A Nanobody at a Helical Surface of Glutaredoxin 3

Target, glutaredoxin 3 (possibly one domain of the full protein): MRHFKIITQDDCKYCDRAKALIREMGDTFSEINLSTFTEEARGAFKKRYGTVPQVFLETVRIGGSDDLAAWYAT
Starting binder, a nanobody of 118 residues: QVQLVETGGGLVQAGGSLRLSCATSGFTDGIYREGWYRQAPGKERELVASIIADIIIKYADSVKGRFTISRDNAKNTISLEMNSLKPDDTAVYYCNIRELTNPPLNNWGQGTQVTVSS

Modelled complex:
């Protein structure tokens, strides 16, 4: 059983897909929802990463929803 | 409306082969687990093979190396190629599509009988 950190926002279809995939694979996650953050913090995140979701396992960035699916397939 | 129709079951000798097909319709854009389950008399329904999120393939240990799951997107079918069949493979085989919503939604076919004689 692994525990991911996933950075999300409200009204995010691909965030929902990433969470559903993690649950289906029997793993867990903590969610960091950017919609609860200040505009400045969201801007800094978007400048660095571009999009949500961003999925991390410990310190390793896996990527978005499609990257997570590919990661599980290896 | 998701609809599932299984075909291809039947009677086969041990060591033989069979191909099951599941015609699917009514799917929308989403994320799914697609697969085949089986249930022998007096036993629990068990996973045989699945495709998760279009790319993640899993097999039960008892069928690994003998069975192959595949999807044909042009024909909207999910197939199970079964080789080296054993009497223990005798069961009703069910096609399943699990919509990975929250909560998830399962859609089941009516099943097709596979009987493997020794």
């Amino acid at each position: 059983m692994r525990h991911f950190k996933i950075i999300t926002q409200d009204d995010c279809k691909y965030c929902d897909r990433a969470k559903a995939l993690i649950r289906e694979m029997g793993d867990t996650f903590s969610e960091i929802n950017l919609s609860t953050f200040t505009e400045e913090a969201r801007g800094a995140f978007k400048k660095r990463y571009g999009t949500v979701p961003q999925v991390f396992l410990e310190t390793v960035r896996i990527g978005g929803s499609d990257d997570l699916a590919a990661w599980y397939a290896t | 409306q998701v609809q599932l129709v299984e075909t291809g079951g039947g009677l086969v000798q041990a060591g033989g082969s069979l191909r099951l097909s599941c015609a699917t319709s009514g799917f929308t854009d989403g994320i799914y687990r697609e697969g085949w389950y089986r249930q022998a008399p007096g036993k629990e329904r068990e996973l045989v093979a699945s495709i998760i999120a279009d790319i993640i393939i899993k097999y039960a240990d008892s069928v690994k190396g003998r069975f192959t799951i595949s999807r044909d997107n042009a024909k909207n079918t999910i197939s199970l190629e079964m080789n080296s069949l054993k009497p223990d493979d005798t069961a009703v085989y069910y096609c399943n599509i699990r919509e990975l919503t929250n909560p998830p939604l399962n859609n089941w076919g009516q099943g097709t009988q596979v009987t493997v004689s020794s």

Residues are numbered sequentially along each chain as shown, not by an antibody scheme. Glutaredoxins are small proteins best known for redox chemistry that depends on glutathione. Every structure and every binding outcome described here is computed; nothing has been measured, and whether any of these designs truly binds is unknown.

The site is a helical surface of the target with two characters. One part is charged: Lys13 and Arg17 are positive, Glu24 negative. The other is mostly greasy and shallow: Leu21, Met25, Ala69, Tyr72 and Ala73. The starting nanobody meets it with all three of its variable loops. In CDR1, Asp29 forms salt bridges with target Lys13 and Arg17, Ile31 lies against Arg17, and Arg33 pairs with Glu24. In CDR2, Ile52, Ile55 and Ile56 cover the greasy part. In CDR3, Arg98 also pairs with Glu24, and Leu100 leans on the same residue. This is the first working design, and each variant below is compared with the working design of its moment.

For this binder, the CDR3 swap Arg98Leu is predicted to hinder binding severely. Arg98 holds a salt bridge with target Glu24; in the variant, the model finds no placement it can trust. The likely reason is charge: leucine is greasy and cannot pair with an acid. The working design stays as it was.

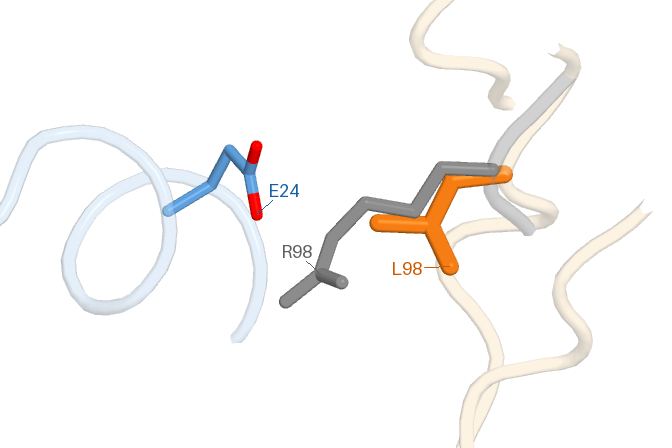
Arg98Leu, laid onto the earlier design's pose, beside target Glu24; the old side chain is gray, the new one orange and target residues blue. Dashes in these pictures mark polar contacts in a single prediction; the description keeps to bonds found in a majority of the models.

Versus the working design, the CDR2 swap Asp54Gly is predicted to bind better. Neither the aspartate nor the glycine has a lasting contact with the target. The one recorded change is next door, where Ile55 now also rests against target Ala70. That is a modest gain, and the contacts do not fully explain the result. Gly54 is carried forward.

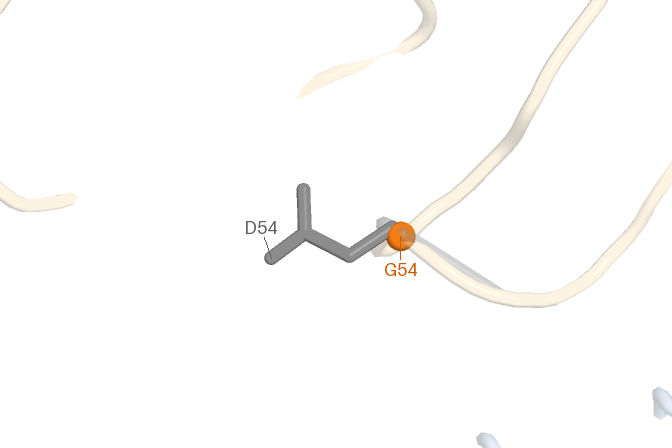
Asp54Gly in CDR2, with no target residue close enough to be drawn.

Incorporating Ile31Gly/Ala53Trp, one swap in CDR1 and one in CDR2, is expected to reduce affinity greatly. Ile31 lies against target Arg17, while Ala53 only grazes Leu21 and Ala69. With both changed, the predicted complex loses any dependable arrangement. Glycine gives up a side chain and tryptophan adds a very bulky one, so size may be the problem at either position, but the pair cannot be separated. Neither swap is kept.

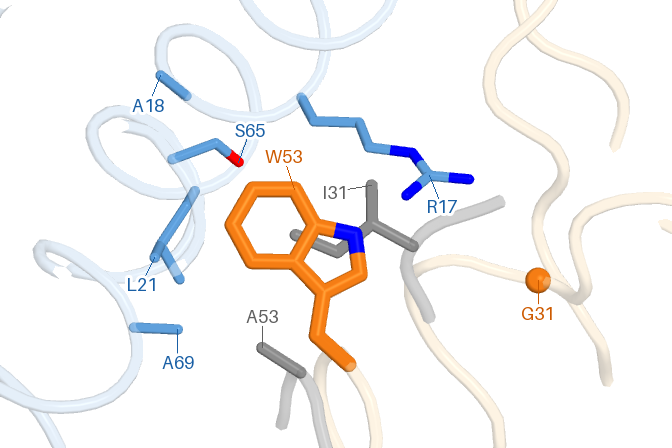
Ile31Gly and Ala53Trp near target Arg17, Ala18, Leu21, Ser65 and Ala69.

If you make Ile31Glu/Asn102Arg in this binder, computed binding to the target goes down steeply. Ile31 touches target Arg17 from CDR1, and Asn102 in CDR3 comes only lightly near Arg23. The variant yields no credible pose. Arg102 would bring a positive charge toward a positive residue, a plausible cost, yet Glu31 should suit Arg17 on charge alone. Which swap does the harm remains open, and the working design is unchanged.

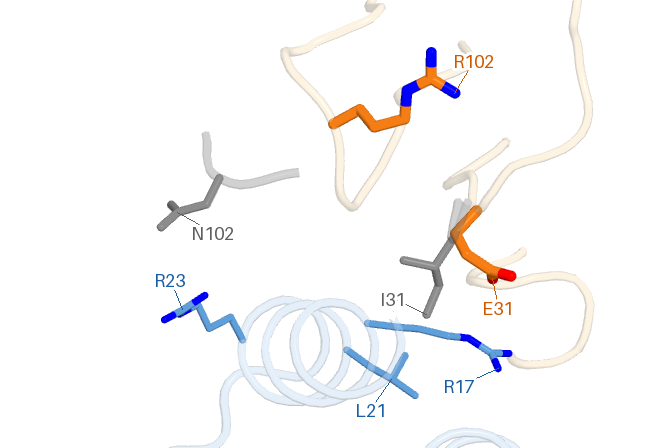
Ile31Glu and Asn102Arg near target Arg17, Leu21 and Arg23.

Ile55Lys/Ile56Pro against the target: predicted strongly unfavorable. These CDR2 neighbors cover the greasy patch, Ile55 on target Ala69, Ala70 and Ala73, and Ile56 on Met25, Tyr72 and Ala73. After the double swap, the model cannot seat the binder reliably. A charged lysine probably sits poorly among alanines, and proline offers a different, smaller greasy surface; their shares of the loss are unknown. Both isoleucines remain.

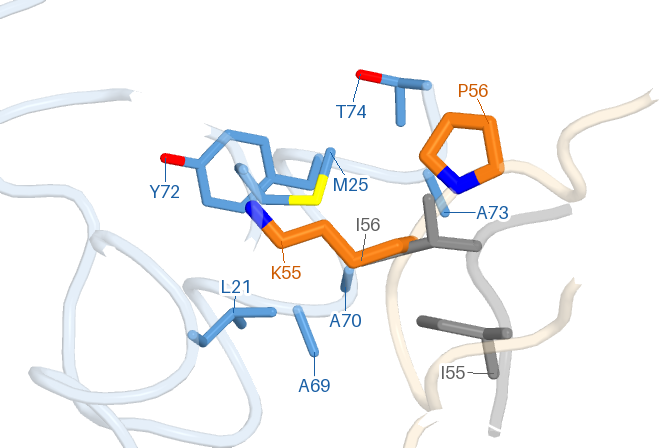
Ile55Lys and Ile56Pro, laid onto the earlier design's pose, near target Leu21, Met25, Ala69, Ala70, Tyr72, Ala73 and Thr74.

For this binder, the CDR1 swap Gly30Lys is predicted to hinder binding severely. Gly30 passes close to target Arg17 without a firm contact, and once lysine replaces it no convincing pose is left. Like charges offer a reasonable explanation, since the new positive side chain would enter a neighborhood already occupied by Lys13 and Arg17. Gly30 stays.

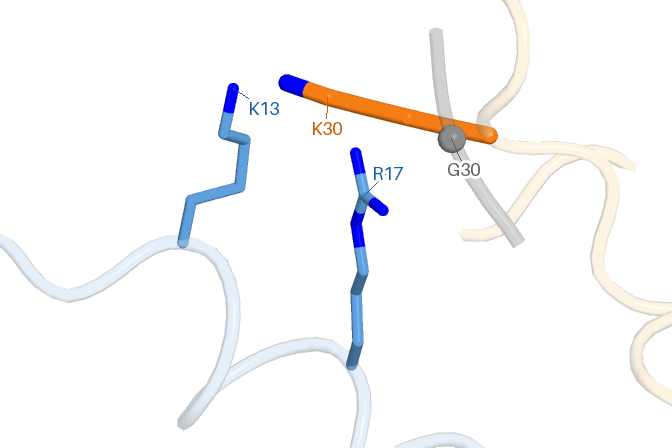
Gly30Lys, laid onto the earlier design's pose, near target Lys13 and Arg17.

Versus the working design, the CDR2 swap Ile56Val is predicted to bind far worse. Ile56 nestles against target Met25, Tyr72 and Ala73. Valine is just as greasy but slightly smaller, and the predicted pose is no longer trustworthy. Lost contact area is the natural inference, though so large an effect from so small a change is more than the contacts can account for. Ile56 is retained.

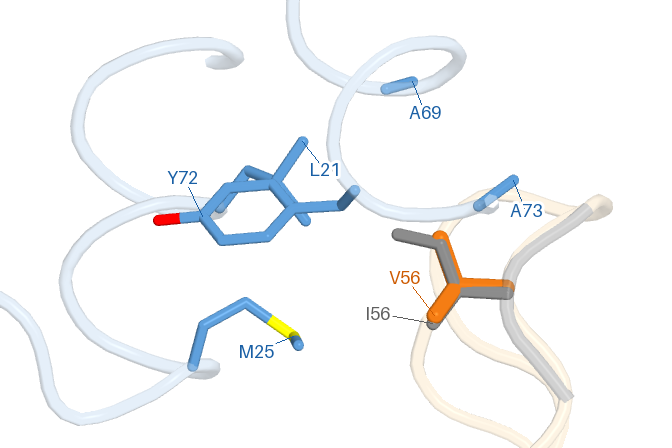
Ile56Val near target Leu21, Met25, Ala69, Tyr72 and Ala73.

Incorporating the CDR1 swap Ile31Tyr is expected to boost affinity. Where isoleucine met only target Arg17, tyrosine covers Arg17, Leu21 and Ser65, and its side chain hydrogen-bonds to Asp66 and to the backbone of Ser65 and Asp66. Arg98 also settles against Glu24, while Ile55 gives up Ala70. The probable advantage is a side chain that is both large and able to hydrogen-bond. Tyr31 joins the working design.

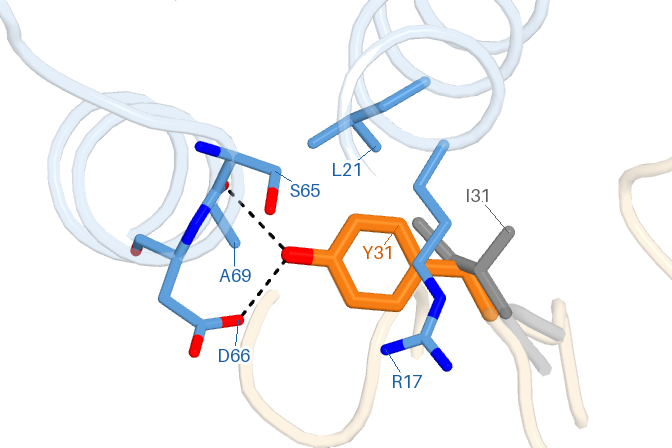
Ile31Tyr near target Arg17, Leu21, Ser65, Asp66 and Ala69.

If you make Asp29Glu/Ile56Met in this binder, computed binding to the target goes down steeply. Asp29, in CDR1, bridges to target Lys13 and Arg17; Ile56, in CDR2, covers Met25, Tyr72 and Ala73. The variant has no pose worth relying on. Glutamate keeps the charge and methionine keeps the greasiness, so altered length and shape are the likelier culprits, with the blame undivided. Both original residues stay.

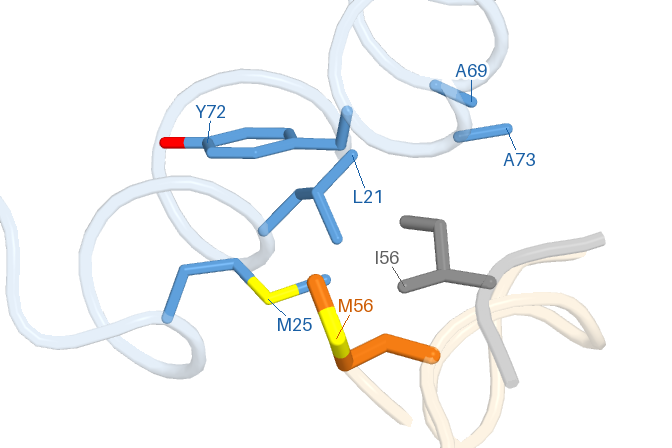
The Ile56Met part of the variant, near target Leu21, Met25, Ala69, Tyr72 and Ala73.

Arg33Lys/Thr101Asp against the target: predicted favorable. In CDR1, Lys33 keeps the salt bridge to target Glu24 that Arg33 had made. In CDR3, Thr101 had no lasting contact, whereas Asp101 comes loosely near Asp16, Arg17 and Ala20. Ile52 now reaches Glu24 and Leu100 reaches Leu21, although Arg98 no longer lies against Glu24. An acid near Arg17 may help, but the two swaps arrive together and neither can claim the gain. Both are carried forward.

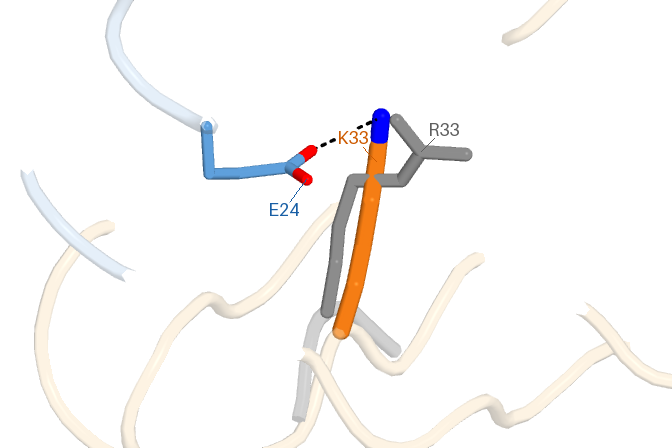
The Arg33Lys part of the variant, beside target Glu24.

For this binder, the CDR1 swap Glu34Leu is predicted to hinder binding. Position 34 has no lasting contact with the target in either form. The changes appear elsewhere: Asp29 loses its salt bridge with target Lys13, and Tyr31 loses both its packing on Ser65 and its hydrogen bond to that residue's backbone. Replacing a charged side chain with a greasy one may disturb the loop indirectly. Glu34 is kept.

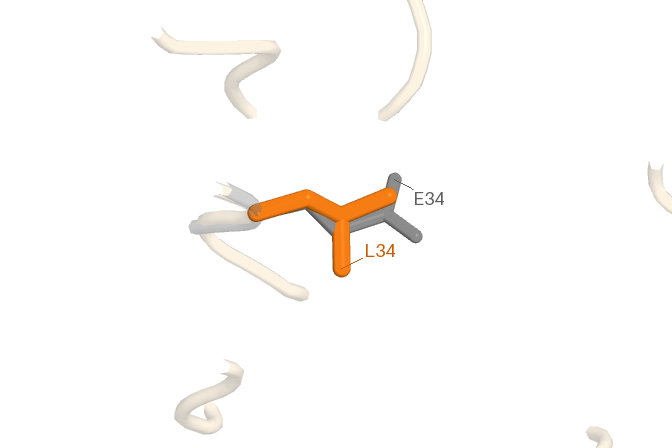
Glu34Leu in CDR1, with no target residue close enough to be drawn.

Versus the working design, Lys58Arg/Leu105Glu is predicted to bind about equally well. Lys58, in CDR2, only brushes target Met25, while Arg58 forms a side-chain hydrogen bond to the backbone of Tyr72. Position 105, in CDR3, stays clear of the target before and after. The added hydrogen bond brings no visible benefit, perhaps because both residues at 58 carry the same charge. The working design does not change.

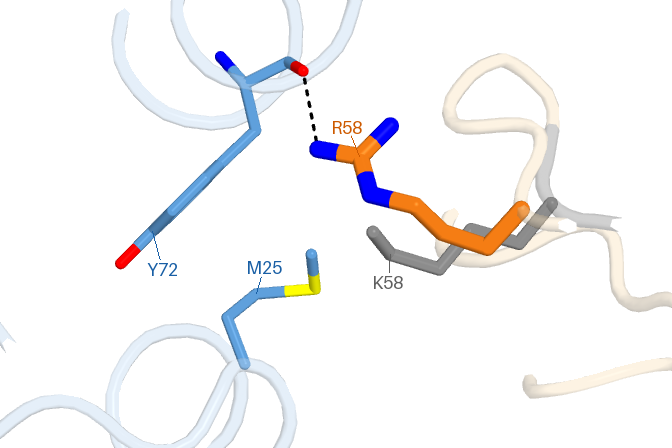
The Lys58Arg part of the variant, near target Met25 and Tyr72.

Incorporating the CDR3 swap Asn106Asp is expected to leave affinity essentially unaltered. Neither side chain keeps a lasting contact with the target, so the new negative charge probably has little there to act on. Asn106 remains.

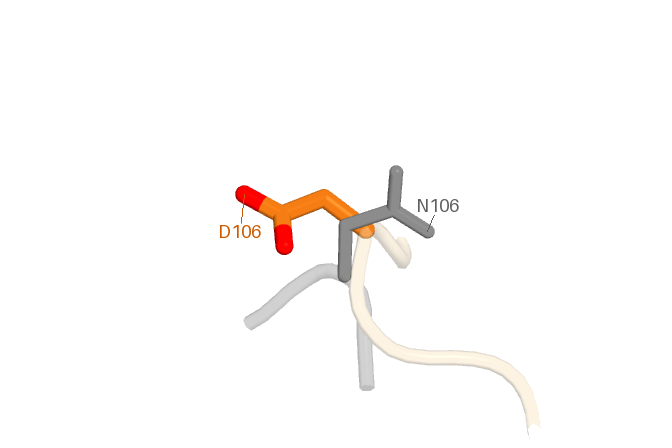
Asn106Asp in CDR3, with no target residue close enough to be drawn.

If you make the CDR2 swap Lys58Arg alone in this binder, computed binding to the target stays about where it was. The arginine again replaces a light touch on target Met25 with a hydrogen bond to the backbone of Tyr72. Tested without a partner, this conservative exchange of one positive side chain for another still appears neutral, and Lys58 stays.

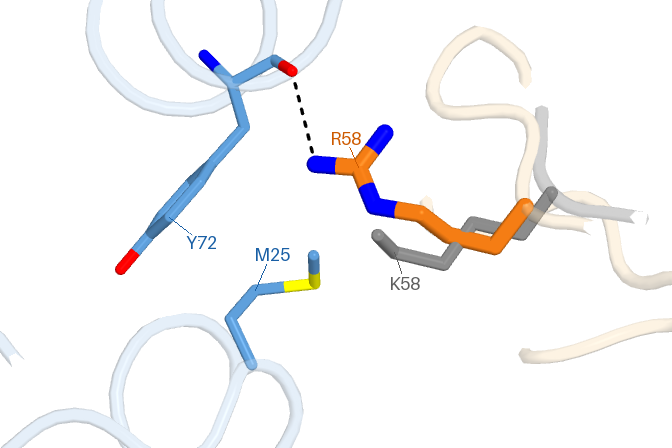
Lys58Arg as a single swap, near target Met25 and Tyr72.

Asp101Phe against the target: predicted unfavorable. In CDR3, Asp101 sits loosely near target Asp16, Arg17 and Ala20; phenylalanine instead presses on Asp16. Meanwhile Asp29 loses its salt bridges with Lys13 and Arg17, and Tyr31 its hydrogen bond to the backbone of Ser65. A greasy ring is a poor match for a charged acid, which may be part of the cost. Asp101 is retained.

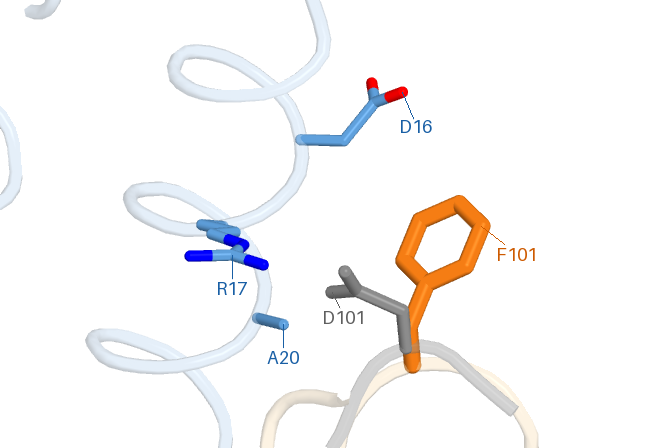
Asp101Phe near target Asp16, Arg17 and Ala20.

For this binder, the CDR3 swap Asp101Tyr is predicted to hinder binding. Like phenylalanine, tyrosine exchanges the loose approach to target Asp16, Arg17 and Ala20 for packing against Asp16. Its hydroxyl group brings no recorded hydrogen bond. The shared feature of the two variants is an aromatic ring in place of a negative charge, which plausibly suits this spot less well. The working design stands.

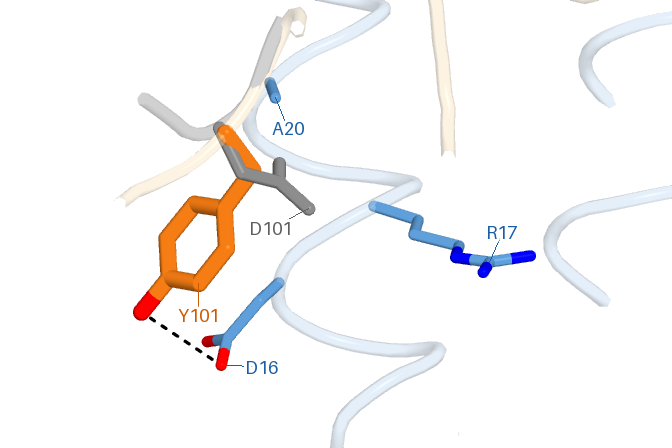
Asp101Tyr near target Asp16, Arg17 and Ala20.

Versus the working design, Glu34Leu/Asn102Arg is predicted to bind worse. Neither position, the first in CDR1 and the second in CDR3, has a lasting contact with the target before or after. Glu34Leu alone was also unfavorable, so it may account for the loss; the separate effect of Asn102Arg is not resolved. Neither swap is adopted.

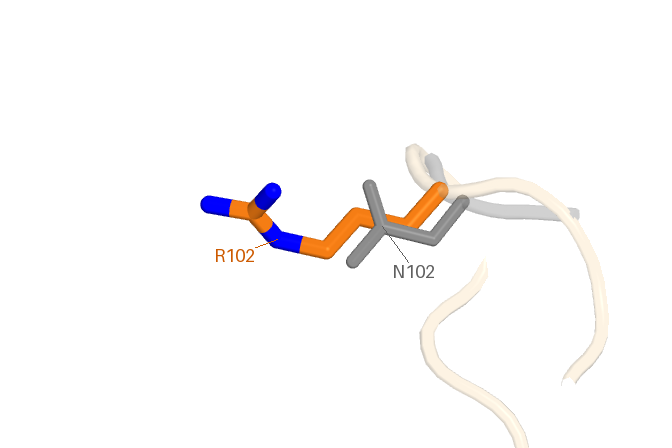
The Asn102Arg part of the variant, with no target residue close enough to be drawn.

Incorporating the CDR3 swap Asp101Glu is expected to leave affinity about the same. Glutamate keeps the negative charge but places it close to target Asp16, a like charge. Nearby Arg17 may offset that repulsion, which would fit an acid of either length being tolerated here. Asp101 stays.

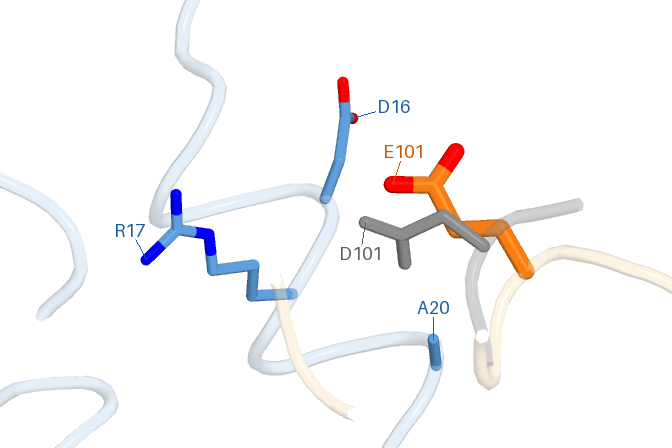
Asp101Glu near target Asp16, Arg17 and Ala20.

If you make the CDR1 swap Tyr31Pro in this binder, computed binding to the target goes down steeply. Tyr31 covers target Arg17, Leu21 and Ser65 and hydrogen-bonds to Asp66 and to the backbone of Ser65 and Asp66. With proline, no dependable pose survives. Proline has neither the aromatic ring nor the hydroxyl group, so it cannot replace those contacts. Tyr31 is kept.

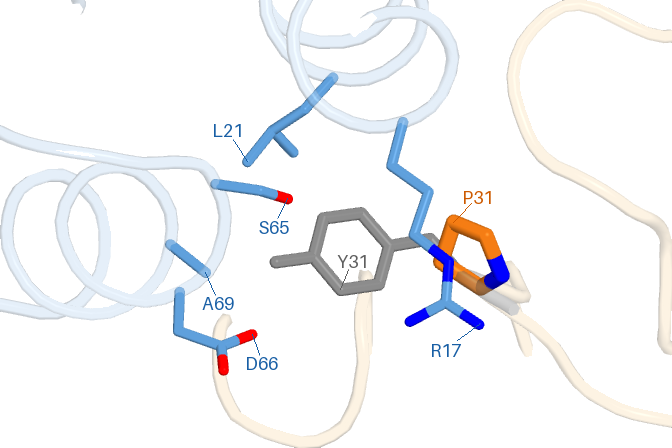
Tyr31Pro near target Arg17, Leu21, Ser65, Asp66 and Ala69.

The best design overall is therefore the one carrying Asp54Gly, Ile31Tyr, Arg33Lys and Thr101Asp. It is predicted to bind far better than the starting nanobody, with moderate confidence in its modelled interface.

Best design: QVQLVETGGGLVQAGGSLRLSCATSGFTDGYYKEGWYRQAPGKERELVASIIAGIIIKYADSVKGRFTISRDNAKNTISLEMNSLKPDDTAVYYCNIRELDNPPLNNWGQGTQVTVSS

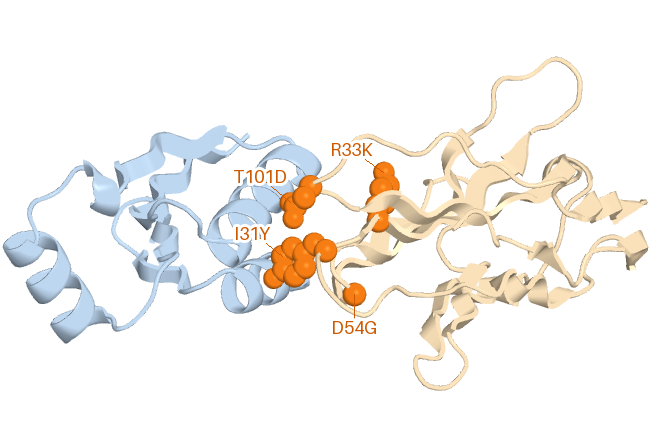
The whole complex, target pale blue and binder pale orange, with the side chains that differ from the start as orange spheres.

What does this surface want from a binder? The predictions favor matched charges along one side. Binder Asp29 answers target Lys13 and Arg17, though its only replacement, glutamate, was tried alongside another swap. A positive residue at 33, lysine or arginine, can answer Glu24, and Arg98 does the same; leucine at 98 is best avoided. So is lysine at 30, close to the target's own positive charges.

At position 31 the predictions favor tyrosine, large and able to hydrogen-bond, over isoleucine. Proline there is strongly disfavored, while glycine and glutamate failed only in company. The greasy patch calls for greasy side chains at 52, 55 and 56, and isoleucine at 56 appears hard to replace, even by valine. Leu100 adds contacts with Ala20, Leu21 and Glu24 but was never varied.

Position 101 seems to prefer an acid, aspartate or glutamate, to an aromatic ring. Away from direct contact, glycine is favored over aspartate at 54, and Glu34 is better left alone than made leucine. Lysine and arginine look interchangeable at 58, as do asparagine and aspartate at 106. A new hydrogen bond or a larger contact is thus no guarantee of a better prediction: the side chain must also suit its neighbors and leave the rest of the interface in place.